Mutations in a nanobody modelled against thiamine biosynthesis protein ThiS

Target, ThiS from a Gammaproteobacteria bacterium: MTIYYYSFIDMNIFINQEKKFVEENTNLNLLLKKLRIEDKYLAIEVNLEIIPKSKYSQYIIKENDKIEIIRAVGGG

Starting binder, a 119-residue nanobody (VHH): QVQLQESGGGLVQAGGSLRLSCAASGSTSGIRAMGWYRQAPGKLRELVAAIFTQGYTVYADSVKGRFTISRDNAKNTVYLQMNSLKAEDTAVYYCNANVRLRGGSADYWGQGTQVTVSS

Folding the sequences together gives this model.
């Protein structure tokens, strides 16, 4: 078994139906920061289940998670 | 295709209340969020409130504590209860629905309803 083609801390996930890689132990707050998405006026579904904002720091992203970031942001 | 029909707008004195309704029809099974946006003349359209599947809600800071969004799932209808209205709440209010599609999403908009708050 080789871990070379993934660092053993990198995981495959899906964000808005696109394949992405994140480090092991990434939570939803860190994900939003990495994507440069302001944590305001949005909802996050993981595997079709809403994760409330109060739980973002507690939800540790798992291999093959299907994440939808749904922004309810109007104009400027 | 989703059609949205707003109602409940009108003229009200400052400090008063209004309740907006938005009924969704057509292909509604893919709706993952519905909400209200508003636009005053010469300003950008801004989010007021949204309700997602499972009842999760978000609000603009300017309306928190005064406005409440709710949903009647049986009627595919969302409501915006607007209390303690201020002159700055004067705008055209638009209903929005965000629909999950294969490979993306789509937004549908109502035609808007005027809310005018007089002093």
């Amino acid at each position: 078994m080789t871990i070379y083609y993934y660092s053993f801390i990198d995981m495959n996930i899906f964000i808005n139906q696109e394949k992405k890689f994140v480090e092991e132990n990434t939570n939803l707050n860190l994900l939003l920061k990495k994507l440069r998405i302001e944590d305001k006026y949005l909802a996050i579904e993981v595997n079709l289940e809403i994760i409330p904002k109060s739980k973002y720091s507690q939800y540790i992203i798992k291999e093959n998670d299907k994440i939808e970031i749904i922004r309810a942001v109007g104009g400027g | 295709q989703v059609q949205l029909q707003e109602s409940g707008g009108g003229l009200v004195q400052a400090g008063g209340s209004l309740r907006l309704s938005c009924a969704a029809s057509g292909s509604t099974s893919g709706i993952r969020a519905m909400g209200w946006y508003r636009q005053a003349p010469g300003k950008l359209r801004e989010l007021v409130a949204a309700i997602f599947t499972q009842g999760y809600t978000v609000y603009a800071d300017s309306v928190k504590g005064r406005f409440t969004i709710s949903r009647d799932n049986a009627k595919n209808t969302v409501y915006l209860q607007m209390n303690s209205l201020k002159a700055e709440d004067t705008a055209v209010y638009y209903c929005n629905a965000n629909v999950r599609l294969r490979g993306g999403s789509a937004d549908y908009w109502g035609q808007g309803t005027q809310v005018t708050v007089s002093s």

The site on ThiS comprised strand residues Leu42, Ala43, Glu45, Glu68, Ile70 and Arg71, helical Lys53, and loop residues Asn16, Gln17, Lys40, Tyr41, Leu48 to Ile50, Pro52 and Ala72 to Gly75. Numbering is sequential along each chain, rather than by an antibody scheme. All structures and outcomes came from computational prediction, and no affinity was measured. Each variant was made from and compared with the reference, the best design up to that point.

1. In binder CDR2, p.Tyr56Ser gave a large predicted loss. Tyr56 had lain against target Ala43, Ile50 and Pro52, and the serine variant could not be placed reliably on ThiS. Serine retains a hydroxyl but lacks the ring, suggesting that this nonpolar patch needed a broad side chain to cover it.

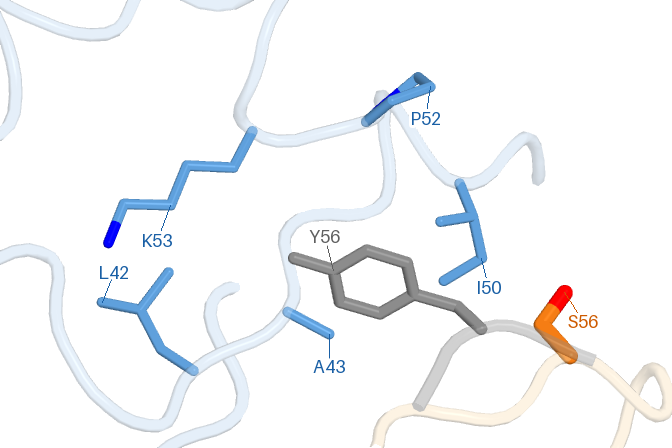
The p.Tyr56Ser mutation near target Ala43, Ile50 and Pro52, with the old side chain gray, the new one orange and target residues blue. These views use one predicted model apiece and draw its polar contacts as dashes; a bond that most other predictions lack is treated as absent in the text.

2. The pair p.Arg32Tyr (CDR1) and p.Thr53Met (CDR2) scored far below the reference. Arg32 had formed a salt bridge with target Glu68 and rested on Ile70, while Thr53 had hydrogen-bonded to target Glu45. No dependable complex emerged. Tyrosine lacks the charge and methionine the hydroxyl, so either could have weakened pairing with the glutamates.

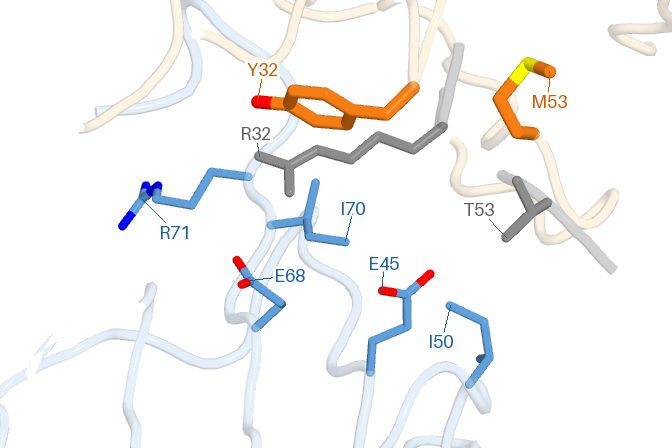
Mutations p.Arg32Tyr and p.Thr53Met beside target Glu45, Glu68 and Ile70.

3. Combining p.Arg32Lys with p.Thr53Leu produced a predicted loss. The binding mode was uncertain. Lysine preserved the positive charge that had faced target Glu68, whereas leucine could not replace the hydrogen bond from Thr53 to target Glu45. That made leucine the likelier cause, although the two were not separated.

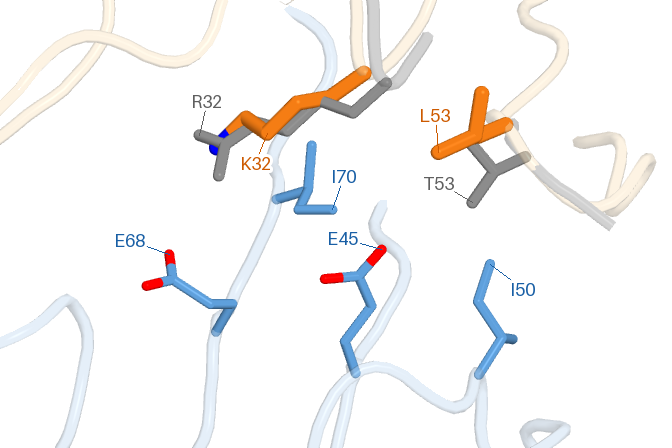
Mutations p.Arg32Lys and p.Thr53Leu with target Glu45, Ile50, Glu68 and Ile70.

4. With p.Arg32His and the CDR3 mutation p.Gly103Asp, the predicted loss was large. The model found no settled orientation. Histidine is shorter than arginine and mostly neutral, a poor substitute in the salt bridge to target Glu68. Gly103 had hydrogen-bonded to target Gln17 through its backbone, and aspartate may have restricted that loop geometry.

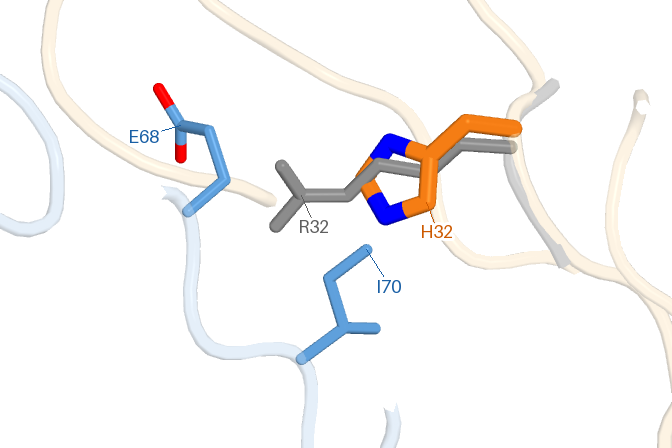
The p.Arg32His mutation beside target Glu68 and Ile70.

5. A variant carrying p.Arg32Lys and p.Asn98Gln (CDR3) scored below the reference. Asn98 had only grazed target Ile70, which Arg32 also contacted, and the new pair yielded no trustworthy placement. Both mutations kept the chemical class but altered reach, and a longer polar amide may have offered little to a nonpolar isoleucine.

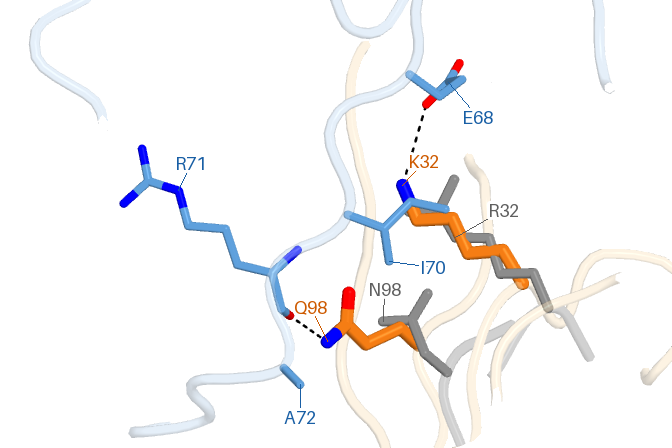
Mutations p.Arg32Lys and p.Asn98Gln near target Glu68, Ile70, Arg71 and Ala72.

6. The CDR2 mutation p.Phe52Leu scored about level with the reference and was not retained. Phe52 had covered target Ala43, Ile70 and Ala72, while leucine met Ala43 and Ile50. Elsewhere, binder Trp109 gained contact with target Val73, and binder Tyr37 lost target Gly74. A different hydrophobic side chain apparently sufficed here, with some rearrangement.

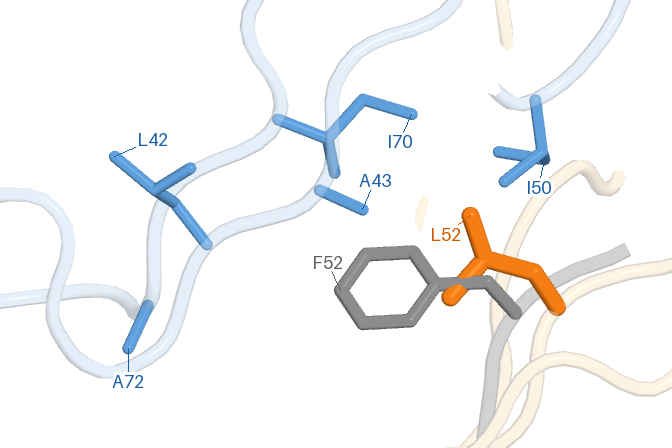
The p.Phe52Leu mutation among target Ala43, Ile50, Ile70 and Ala72.

7. On its own, p.Arg32Phe caused a large predicted loss. The complex could not be modelled with confidence. Phenylalanine could in principle have replaced arginine's nonpolar contact with target Ile70, but not its salt bridge to Glu68. This single mutation supported a need for a flexible, positively charged side chain at binder position 32.

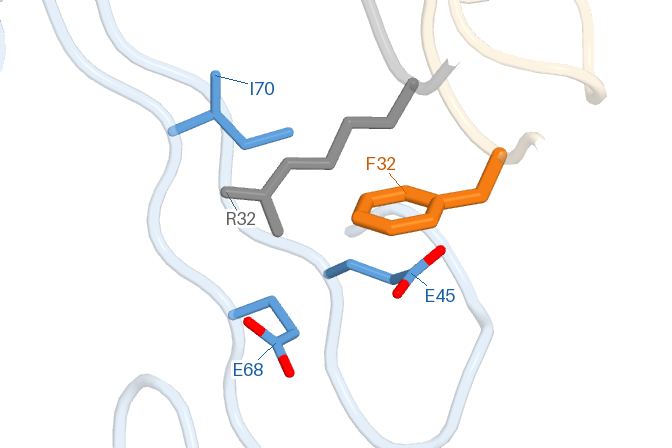
The p.Arg32Phe mutation near target Glu45, Glu68 and Ile70.

8. Together, the CDR2 mutations p.Ala50Gly and p.Thr53Ile scored well below the reference. No reliable arrangement was obtained. Isoleucine is branched like threonine but has no hydroxyl for target Glu45. Glycine removed a methyl group that had brushed target Ala72 and may also have loosened the binder backbone.

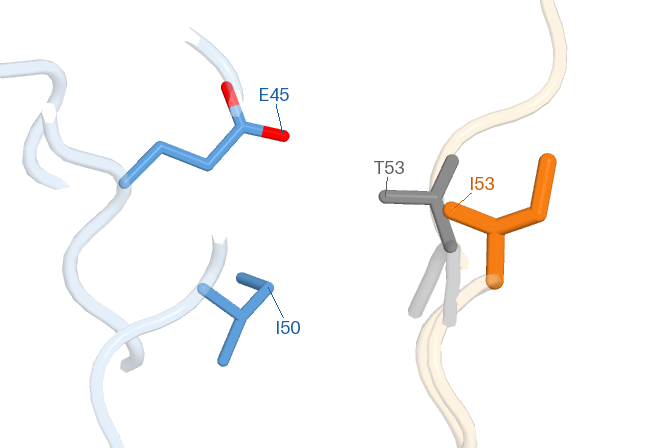
The p.Thr53Ile mutation beside target Glu45 and Ile50.

9. Pairing p.Thr53Lys with p.Tyr56Ala led to a large predicted loss. The binder's position was left unresolved. Lysine might have complemented target Glu45, though it is much longer than the threonine that had bonded there. Alanine removed the ring covering target Ala43, Ile50 and Pro52, which could have been enough to explain the result, given variant 1.

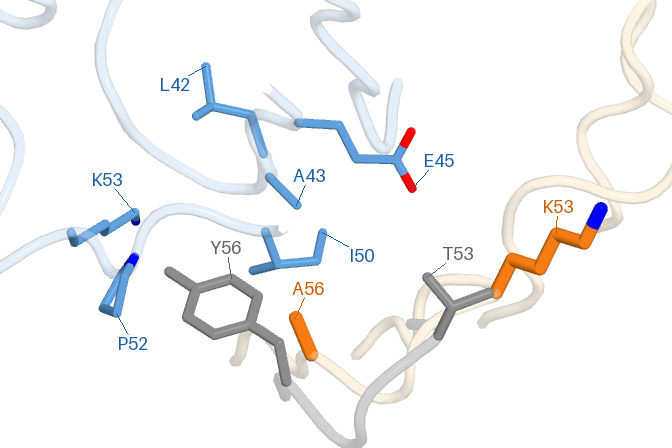
Mutations p.Thr53Lys and p.Tyr56Ala with target Ala43, Glu45, Ile50 and Pro52.

10. The combination of p.Ala50Ser and p.Phe52Leu fell far below the reference. No credible binding geometry was found. Because leucine alone had been neutral in variant 6, the result implicated serine, by itself or in combination. Its hydroxyl may have been poorly accommodated where the methyl of binder Ala50 had lightly met target Ala72.

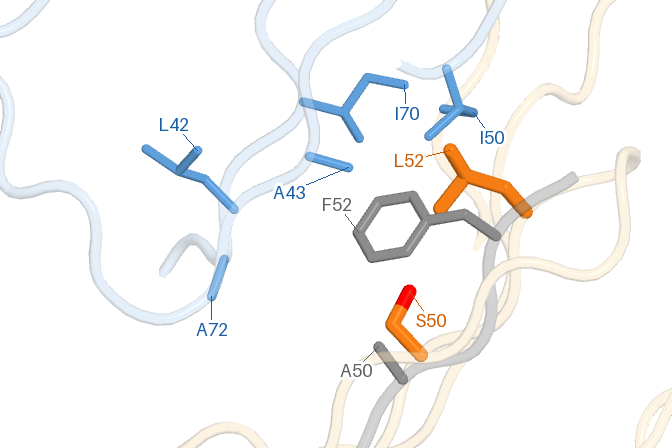
Mutations p.Ala50Ser and p.Phe52Leu near target Ala43, Ile50, Ile70 and Ala72.

11. Introducing p.Ala33Met (CDR1) and p.Tyr59His (CDR2) gave a predicted gain. Ala33 had made no consistent target contact, whereas methionine reached target Ala72, and binder Phe52 added contact with target Leu42. Histidine, like the tyrosine before it, only skimmed target Tyr41. Fuller nonpolar packing by methionine was a plausible explanation, but its effect was not isolated. Both mutations entered the reference.

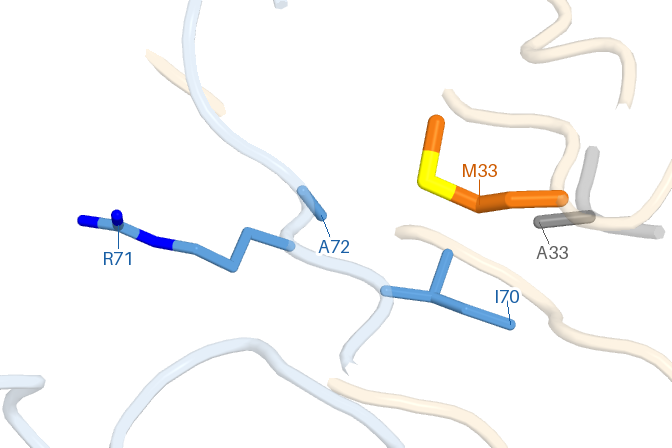
The p.Ala33Met mutation beside target Ile70, Arg71 and Ala72.

12. Adding p.Arg32Lys and p.Asn98Phe raised the score above the updated reference. Lys32 kept the contact with target Ile70 but formed its salt bridge with Glu45 instead of Glu68. Phe98 lay against Ile70, which asparagine had hardly reached, while binder Tyr37 lost contact with target Gly74. A ring probably suited Ile70 better than an amide, although the reference had also changed since lysine was paired with glutamine in variant 5. Both mutations were carried forward.

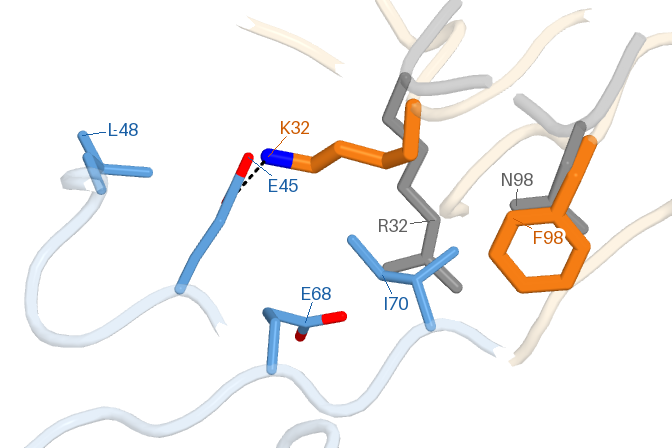
Mutations p.Arg32Lys and p.Asn98Phe with target Glu45, Leu48, Glu68 and Ile70.

13. In CDR2, p.Thr53Leu with p.Val58Ile brought a large predicted loss. Leu53 gave up the hydrogen bond to target Glu45 and made no lasting contact. Binder Gln54 bonded to Glu45 but lost its bond to the backbone of target Ile50. Ile58 kept valine's contact with target Tyr41 and added Leu42, which binder Phe52 no longer touched. The extra methylene apparently did not offset the disturbed hydrogen bonding.

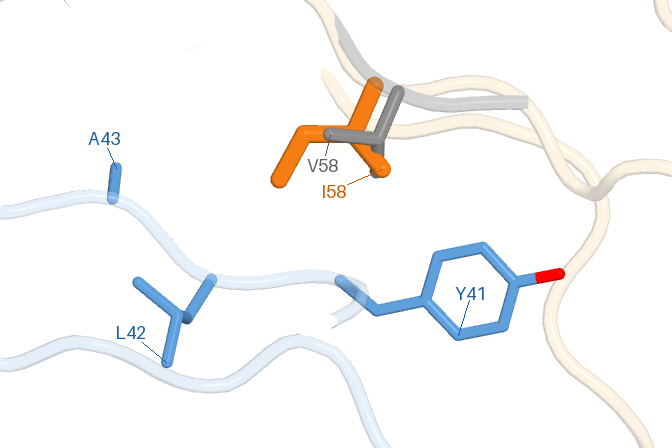
The p.Val58Ile mutation beside target Tyr41, Leu42 and Ala43.

14. The single CDR2 mutation p.Gly55Asp scored above the reference. Neither glycine nor aspartate maintained contact with ThiS, so the contacts did not explain the gain. An effect on the loop between binder Gln54 and Tyr56 was possible but unproven. Asp55 was kept in the reference.

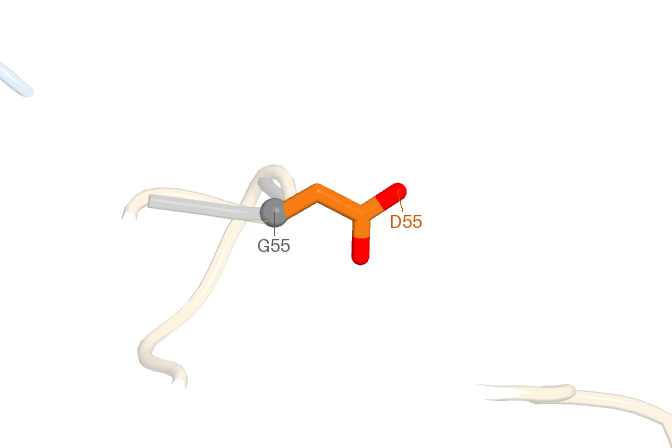
The p.Gly55Asp mutation, with no target residue close enough to be drawn.

15. A large predicted loss followed p.Phe52Pro and p.Phe98Leu. Binder Phe52 had covered target Leu42, Ala43 and Ile70, with Phe98 also on Ile70, and the variant had no well-defined placement. Both replacements reduced the nonpolar surface available to this patch. Proline also removes a backbone NH and may have distorted CDR2.

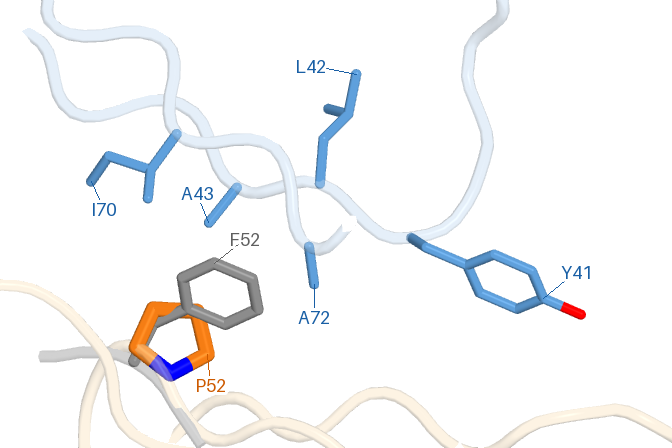
The p.Phe52Pro mutation, laid onto the earlier design's pose, with target Leu42, Ala43 and Ile70.

16. The variant with p.Ala50Gly and p.Thr53Leu scored far below the reference. Gly50 lost alanine's marginal contact with target Ala72. Leu53 still lay against target Glu45, as threonine had, but without the hydrogen bond. Nonpolar contact seemed a poor substitute beside a carboxylate, although glycine may have contributed.

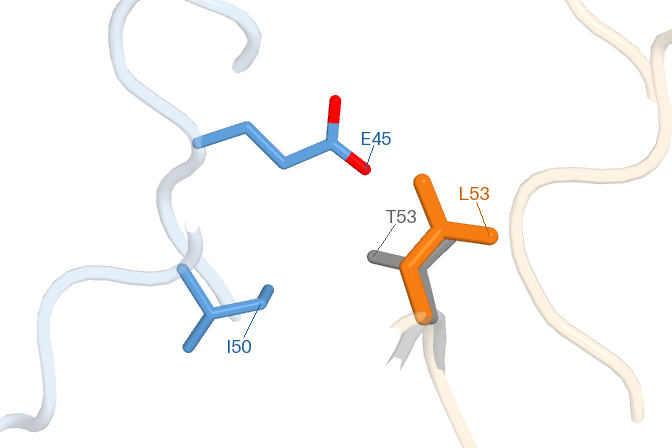
The p.Thr53Leu mutation near target Glu45 and Ile50.

The best design overall was variant 14, which scored far above the start and had a confidently predicted interface. It carried p.Arg32Lys, p.Ala33Met, p.Gly55Asp, p.Tyr59His and p.Asn98Phe.

Final sequence: QVQLQESGGGLVQAGGSLRLSCAASGSTSGIKMMGWYRQAPGKLRELVAAIFTQDYTVHADSVKGRFTISRDNAKNTVYLQMNSLKAEDTAVYYCNAFVRLRGGSADYWGQGTQVTVSS

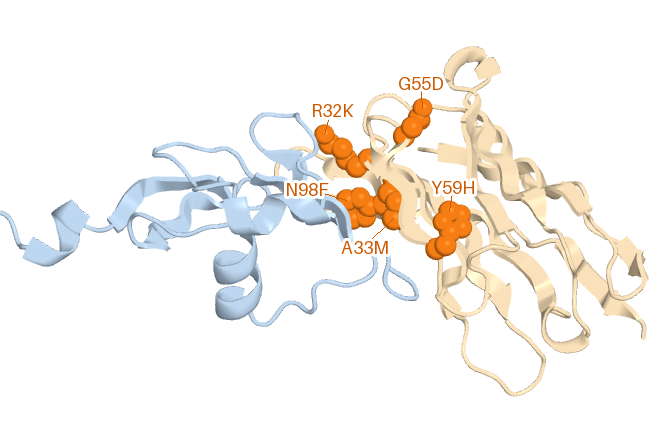
The whole final complex, with the target pale blue, the binder pale orange and side chains that differ from the start as orange spheres.

The predictions favored a binder that covered the nonpolar surface of ThiS while supplying partners for its glutamates. Binder Tyr56 provided a ring over target Ala43, Ile50 and Pro52. Phe52 covered target Leu42, Ala43 and Ile70, and leucine was tolerated in its place in the starting design. Bulky nonpolar Met33 and Phe98 met target Ala72 and Ile70, though each arrived with another mutation. Binder Leu47 and Val58 lay against target Tyr41, and Tyr37 against target Val73 and Gly74.

On the polar side, the models favored a flexible cation at binder position 32 and the small hydroxyl side chain of Thr53. Both engaged target Glu45 in the final design, while binder Arg100, initially paired with Glu45, formed a salt bridge with Glu68. Binder Gln54 hydrogen-bonded to the backbone of target Leu48 and Ile50, and the backbone of binder Leu101 and Gly103 bonded to target Gln17. Asp55 was favored without any steady contact.

The predictions argued against rings at binder position 32 and small residues at 56. Every variant that replaced binder Thr53 or Ala50, or put proline at 52, also scored below its reference, but each carried a second mutation, so those cautions were less certain.